# Nanobody edits against a tail assembly chaperone from Adonisia turfae

The nanobody covers a surface formed by a strand with its flanking loops and a neighboring helical region. The target is a tail assembly chaperone from Adonisia turfae, possibly a single domain of it.

Target sequence: MLLKYNPRKVQPAAQGVRYLDGVPIRPGINYDLSEGQIETIKAHPSLSRYEEWGAIEWVKGGGEVEAKPEAKSEADKLARLGALDDLTVDEAEKIVDVEHDVDLLQAWANRDKRVTLRNAINQRISEVQEGRA

Starting nanobody: QVQLQESGGGLVQAGGSLRLSCTASGRTDGINLMGWFRQAPGKEREFVATVNRNGGITDYADSVKGRFTISRDNAKNTVYLQMNSLKPEDTAVYYCAATLRLGPGSGDFQLYWGQGTQVTVSS

Structure prediction before any mutation:
């Protein structure tokens, strides 16, 4: 099943890409979400609201999966670079704990000067690389 | 919602300078990262520079590092891109981008784009 996103049905209406717990969802059918990203969306506390609005729908892949893996990955990572900057350590750790992109996690660790947060990010990197997350 | 309006584009000779501006309006309180991307004809949109909310952290593409400077004036909700030592390869439409945090402490963001401003660098 693939995620279909219609930002015009969000309340209030939106346009373009939205990030839900770090997962980019684009207008239309989202072909390039990993299983981990789909599980993050399915666990998102607001998912039922998006589904009630009709802004998120689960559609069949039409029998063929079109992989478009690399096209926008770096731009999406760059759009999320500042995600932790204005958060407390506790708030930021909640975001870190569900992130699977090791390159983004490393960029956050290099960027943030708060030692406690950097330690949590480095622990998360180890967890992802060991396959436990 | 957030609207982004770029200005400052134009035609300039190689070696010259331009300063781009992008002003945000609407619900600007939650704006987190602001930055610039560019798109040359027939190419994909590429990252140029970003600056975080307080201006303390900036990032640049390698191709512009040392020549371009990003800055931000939060009192005016404006981000600037000072472009020096311009090359014909810098010719592109430059797009302002911003992310809006969708709630206090939330990991949810909305991405916004401006309409773009043309920069043309002649040799």
């Amino acid at each position: 099943m693939l995620l279909k996103y219609n930002p015009r049905k969000v309340q209030p209406a939106a346009q373009g890409v939205r990030y839900l717990d770090g997962v980019p969802i684009r207008p239309g059918i989202n072909y390039d979400l990993s299983e981990g990203q789909i599980e993050t969306i399915k666990a998102h506390p607001s998912l039922s609201r998006y589904e009630e609005w009709g802004a998120i729908e689960w559609v069949k892949g039409g029998g063929e999966v079109e992989a478009k893996p690399e096209a926008k990955s770096e731009a999406d990572k760059l759009a999320r670079l500042g995600a932790l900057d204005d958060l407390t350590v506790d708030e930021a750790e909640k975001i870190v704990d569900v992130e699977h992109d090791v390159d983004l996690l490393q960029a956050w660790a290099n960027r943030d000067k708060r030692v406690t947060l950097r330690n949590a990010i480095n622990q998360r990197i180890s967890e992802v690389q060991e396959g436990r997350a | 919602q957030v609207q982004l309006q770029e200005s400052g584009g134009g035609l300039v000779q190689a070696g010259g300078s331009l300063r781009l501006s992008c002003t945000a309006s609407g619900r600007t309180d939650g704006i987190n990262l602001m930055g610039w991307f560019r798109q040359a004809p027939g190419k994909e949109r590429e990252f140029v520079a970003t600056v975080n909310r307080n201006g303390g952290i900036t990032d640049y593409a390698d191709s512009v590092k040392g020549r371009f400077t990003i800055s931000r004036d939060n009192a005016k909700n404006t981000v600037y891109l000072q472009m020096n030592s311009l090359k014909p390869e810098d010719t592109a439409v430059y797009y302002c981008a911003a992310t809006l945090r969708l709630g206090p402490g939330s990991g949810d963001f909305q991405l916004y784009w401006g309409q773009g401003t043309q920069v043309t660098v002649s040799s």

Numbering runs sequentially along each chain and follows no antibody scheme. The binder's CDR3 pairs with the target strand around Val17 to Asp21, while its framework, CDR1 and CDR2 meet the target from Ala75 to Asp86 and at Arg111. Nothing has been assayed; all structures and effects on binding are model predictions. Each mutant is built on, and compared with, the running best.

## 1. Asn32Lys and Phe109Tyr

Binder Asn32 (CDR1) hydrogen-bonds to the backbone of target Gly82, and Phe109 (CDR3) rests against target Tyr19 and Ala83. Together the edits give a large predicted loss. Lys32 only grazes target Asp86, Tyr109 trades Ala83 for Ala79, and binder Arg101 loses its contacts, including a salt bridge to Asp86. The lysine may disturb that arginine, but neither edit is tested alone.

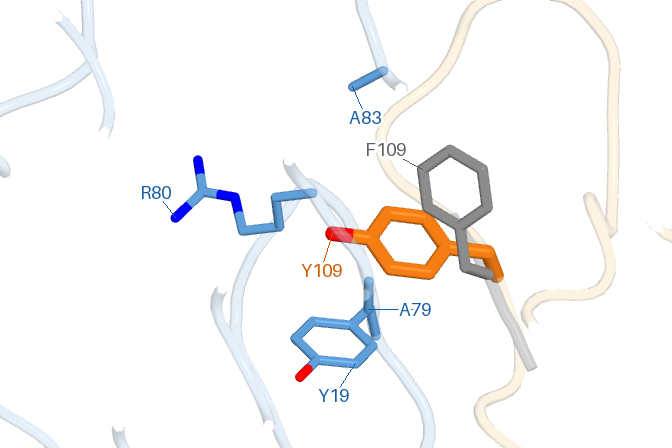
Phe109Tyr, with the old side chain gray, the new one orange, and target Tyr19, Ala79 and Ala83 blue. In every panel, a dashed line is a polar contact in that particular model; the text goes by what most predictions agree on, which may be fewer bonds.

## 2. Gln110Lys

In CDR3, Gln110 hydrogen-bonds to target Arg18 and the backbone of Gln15 and Val17. Predicted binding is much weaker with lysine. It finds no stable partner, the pose shifts, and other CDR3 contacts disappear. An amide both donates and accepts hydrogen bonds, whereas lysine only donates, which probably suits this site poorly.

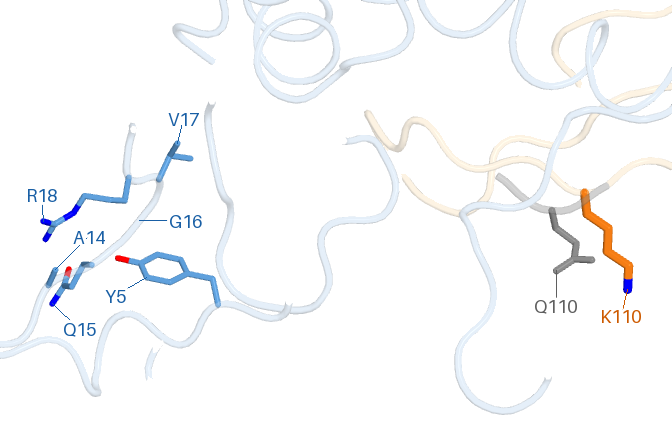
Gln110Lys beside target Gln15, Val17 and Arg18.

## 3. Asn52Ser and Ile57Leu

Both positions lie in CDR2: Asn52 skims target Asp85 and Arg111, and Ile57 leans on Arg111. The mutant comes out ahead in the prediction and becomes the running best. The new residues touch the same partners, so the contacts do not explain the gain.

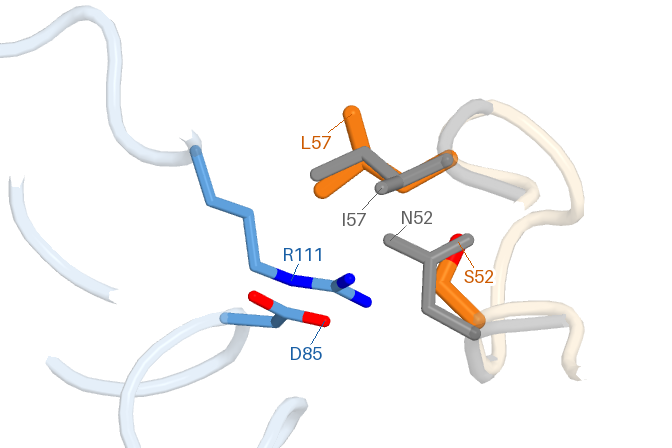
Asn52Ser and Ile57Leu with target Asp85 and Arg111.

## 4. Gln110Arg

Arginine replaces the glutamine that bonds to target Gln15, Val17 and Arg18. The edit is predicted to be strongly deleterious. Arg110 holds no lasting contact, the pose moves, and binder Leu102 and Asp108 lose contacts along the strand. A long, positive side chain seems unable to reproduce the amide's bonds beside the target's own arginine.

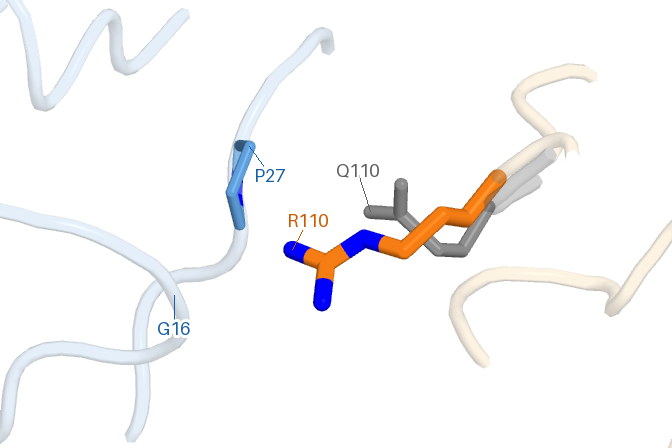
Gln110Arg near target Gly16 and Pro27, with the old binder laid onto the new pose.

## 5. Gly107His

Gly107 of CDR3 only brushes target Tyr19, Asp21, Gly22 and Ile95. Histidine brings a predicted gain and is carried forward. His107 forms backbone-to-backbone hydrogen bonds with Asp21 and Gly22 and lies against both, as well as Ile95. Its ring plausibly fills vacant space while steadying the loop.

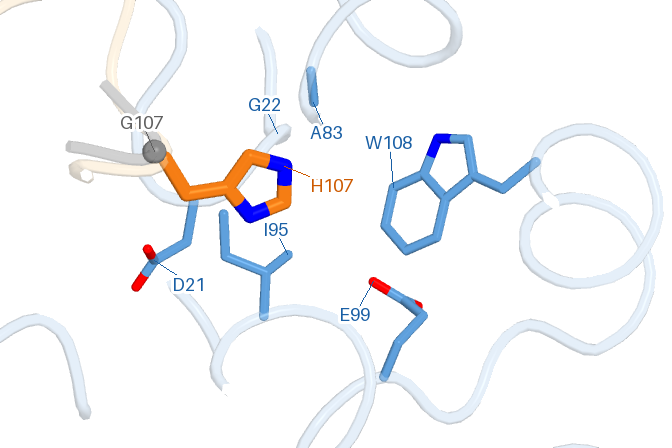
Gly107His with target Asp21, Gly22 and Ile95.

## 6. Asp108Leu

Binder Asp108 (CDR3) touches target Leu20 and hydrogen-bonds to His44 and the Asp21 backbone, although it sits near the like charge of Asp21. The mutant falls far behind in the prediction, and no reliable pose emerges. The lost hydrogen bonds apparently matter more than any repulsion relieved.

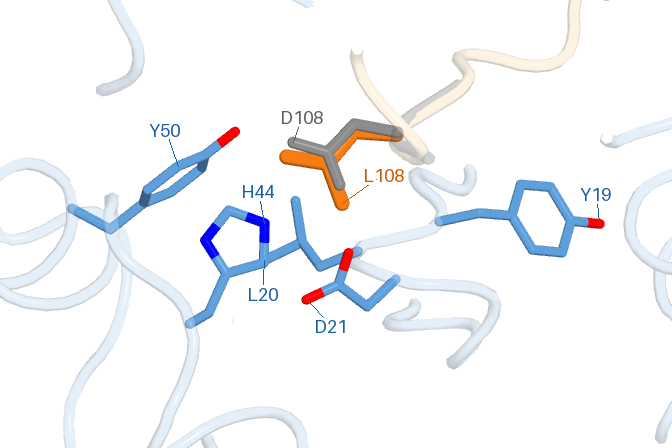
Asp108Leu near target Leu20, Asp21 and His44, with the mutant laid onto the earlier pose.

## 7. Thr50Leu

Thr50 in CDR2 sits against target Leu78. With leucine, predicted binding is weaker. The Leu78 contact persists and polar contacts appear elsewhere, but binder Phe47 and Trp113 lose interactions with target Glu74 and Ala75, respectively. The larger side chain may nudge the helix away from the framework.

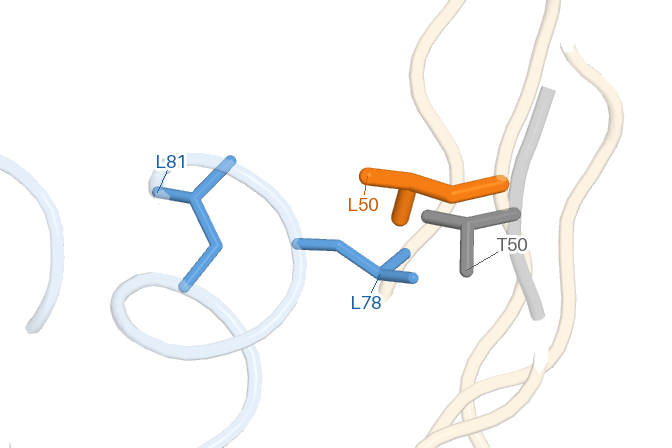
Thr50Leu with target Leu78 and Leu81.

## 8. His107Leu and Gln110Ala

Binder His107 engages target Asp21, Gly22 and Ile95, while Gln110 bonds to Gln15, Val17 and Arg18. A large predicted loss follows. Leu107 retains much of the histidine's contact but lacks its backbone bond to Asp21, and Ala110 has no persistent partner. The earlier results at position 110 implicate the alanine, though the edits are not separated.

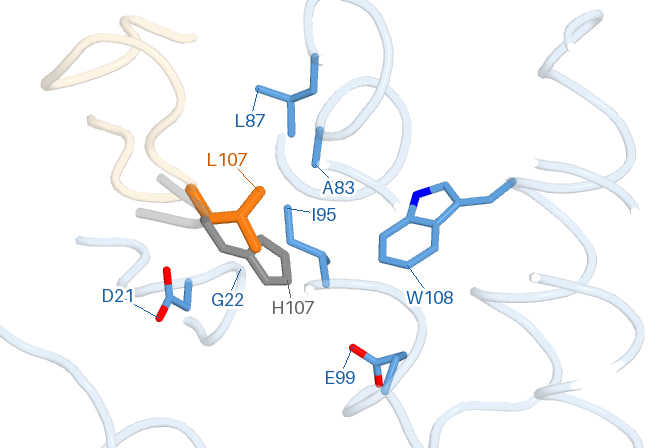
His107Leu with target Asp21, Gly22 and Ile95.

## 9. Gly105Leu

Gly105 in CDR3 passes lightly over target Leu87, Glu91 and Ile95. Leucine is predicted to be highly deleterious. It reaches Glu91, but binder His107 loses its backbone bond to target Gly22. The loop may need glycine's flexibility, and a hydrocarbon is a poor partner for a carboxylate.

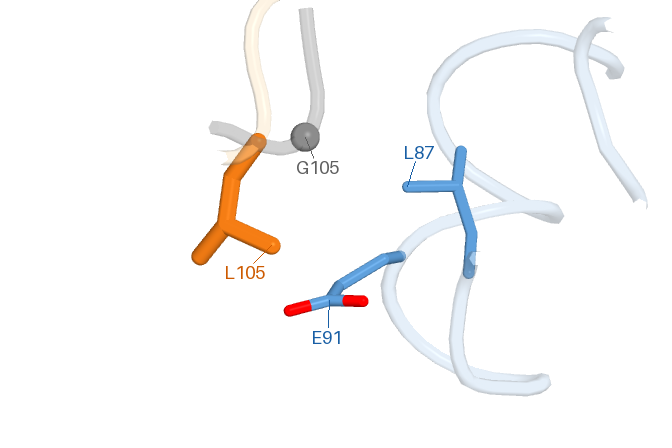
Gly105Leu with target Leu87 and Glu91.

## 10. Gln110Thr

A short, neutral, polar residue replaces the glutamine linking target Gln15, Val17 and Arg18. This mutant comes out far behind in the prediction. Thr110 keeps only the bond to Val17, and binder Leu111 loses its backbone pairing with that residue. Avoiding positive charge is evidently insufficient; glutamine's reach and amide probably both count.

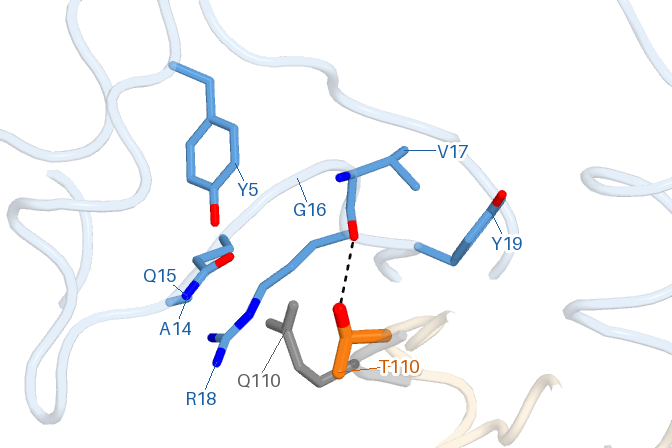
Gln110Thr with target Gln15, Val17 and Arg18.

## 11. Ser52Phe and Gly105Val

Binder Ser52 now contacts target Asp85, and Gly105 lies close to Leu87, Glu91 and Ile95. Predicted binding is far weaker, and the complex cannot be placed with confidence. Either edit could be responsible: phenylalanine may crowd the helix, and valine may restrict the CDR3 backbone.

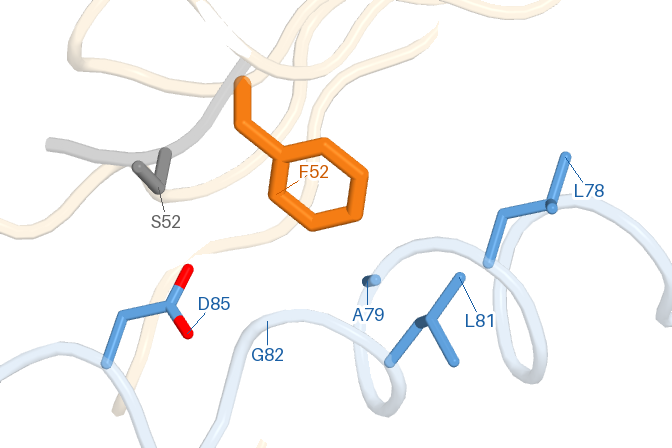
Ser52Phe near target Leu81, Gly82 and Asp85.

## 12. Thr99Tyr

At the base of CDR3, Thr99 touches target Ala79. Tyrosine is predicted to be beneficial, and this mutant becomes the running best. Tyr99 keeps Ala79, adds contact with target Tyr19, and hydrogen-bonds to the Ala75 backbone. The gain likely comes from a ring long enough to span strand and helix, with a partner for its hydroxyl.

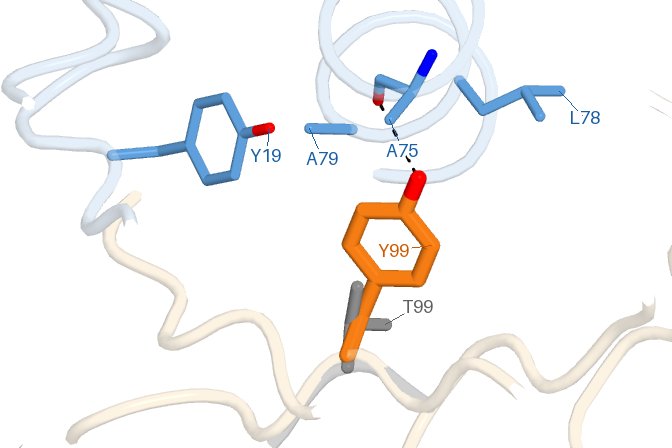
Thr99Tyr with target Tyr19, Ala75 and Ala79.

## 13. Leu57Ile

Binder Leu57, which rests against target Arg111, reverts to its starting identity. The edit is predicted to be neutral, and leucine stays. Isoleucine makes the same contact. This hints that Ser52 supplied the gain in mutant 3, although the background has since changed.

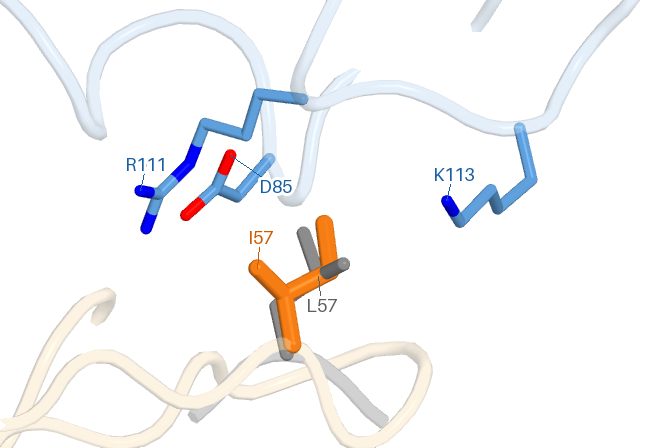
Leu57Ile with target Asp85, Arg111 and Lys113.

## 14. Leu33Tyr

Leu33 of CDR1 lies against target Leu78. The mutant comes out behind in the prediction. Tyr33 keeps that contact and adds hydrogen bonds to target Asp85 and the Gly82 backbone, so the contacts offer no explanation. Crowding or the cost of burying polar groups may offset them.

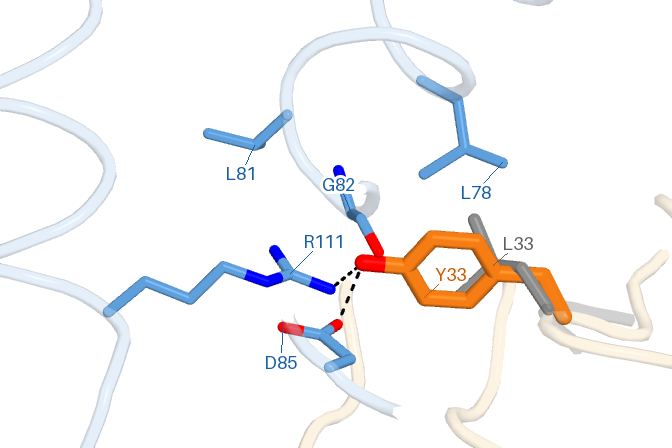
Leu33Tyr with target Leu78, Gly82 and Asp85.

## 15. Arg101Leu and Leu102Tyr

In CDR3, Arg101 forms a salt bridge with target Asp86, bonds to the Ala83 backbone and touches Leu87, while Leu102 contacts target Arg18. The predicted loss is large, with no trustworthy pose. Removing the arginine's polar bonds is a plausible cause, but the tyrosine may contribute.

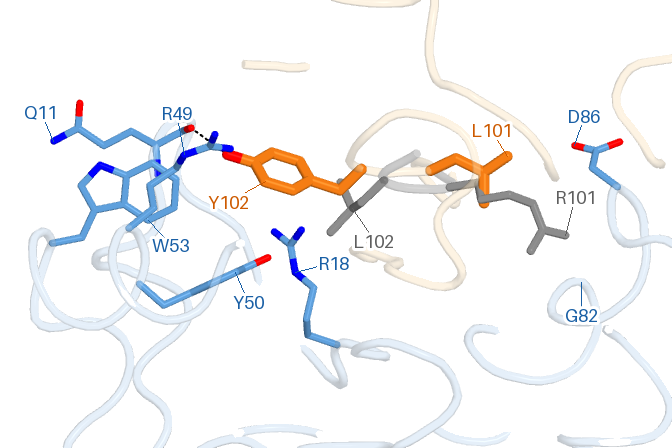
Arg101Leu and Leu102Tyr with target Arg18, Gly82 and Asp86.

## The resulting design and the target's preferences

The best design overall is mutant 12, carrying Asn52Ser, Ile57Leu, Thr99Tyr and Gly107His. It comes out far ahead of the start in the prediction, with a confidently modelled interface.

Final nanobody: QVQLQESGGGLVQAGGSLRLSCTASGRTDGINLMGWFRQAPGKEREFVATVSRNGGLTDYADSVKGRFTISRDNAKNTVYLQMNSLKPEDTAVYYCAAYLRLGPGSHDFQLYWGQGTQVTVSS

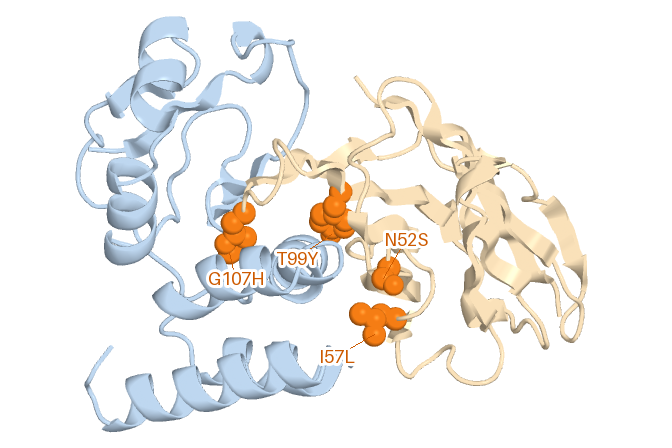
The final complex, with the target pale blue, the binder pale orange, and side chains that differ from the start as orange spheres.

The predictions favor a CDR3 whose backbone pairs with the target from Val17 to Gly22, supported by well-placed polar side chains: binder Gln110 for target Gln15, Val17 and Arg18, and binder Asp108 for target His44 and the Asp21 backbone. They also favor rings that add contact while preserving this pairing, with binder His107 against target Ile95 and binder Tyr99 between target Tyr19 and Ala79.

Along the helix, the favored design surrounds target Leu78 with binder Phe37, Phe47, Leu33 and Thr50, and keeps a small serine at binder position 52. Salt bridges join binder Arg101 to target Asp86 and binder Asp59 to target Arg111, where either leucine or isoleucine serves at binder position 57.

The predictions argue against replacing binder Gln110, making Asp108 hydrophobic, or adding bulk at positions 33, 50 and 105. Binder Asn32, Arg101, Leu102 and Phe109 also seem best retained, though that evidence comes only from paired edits.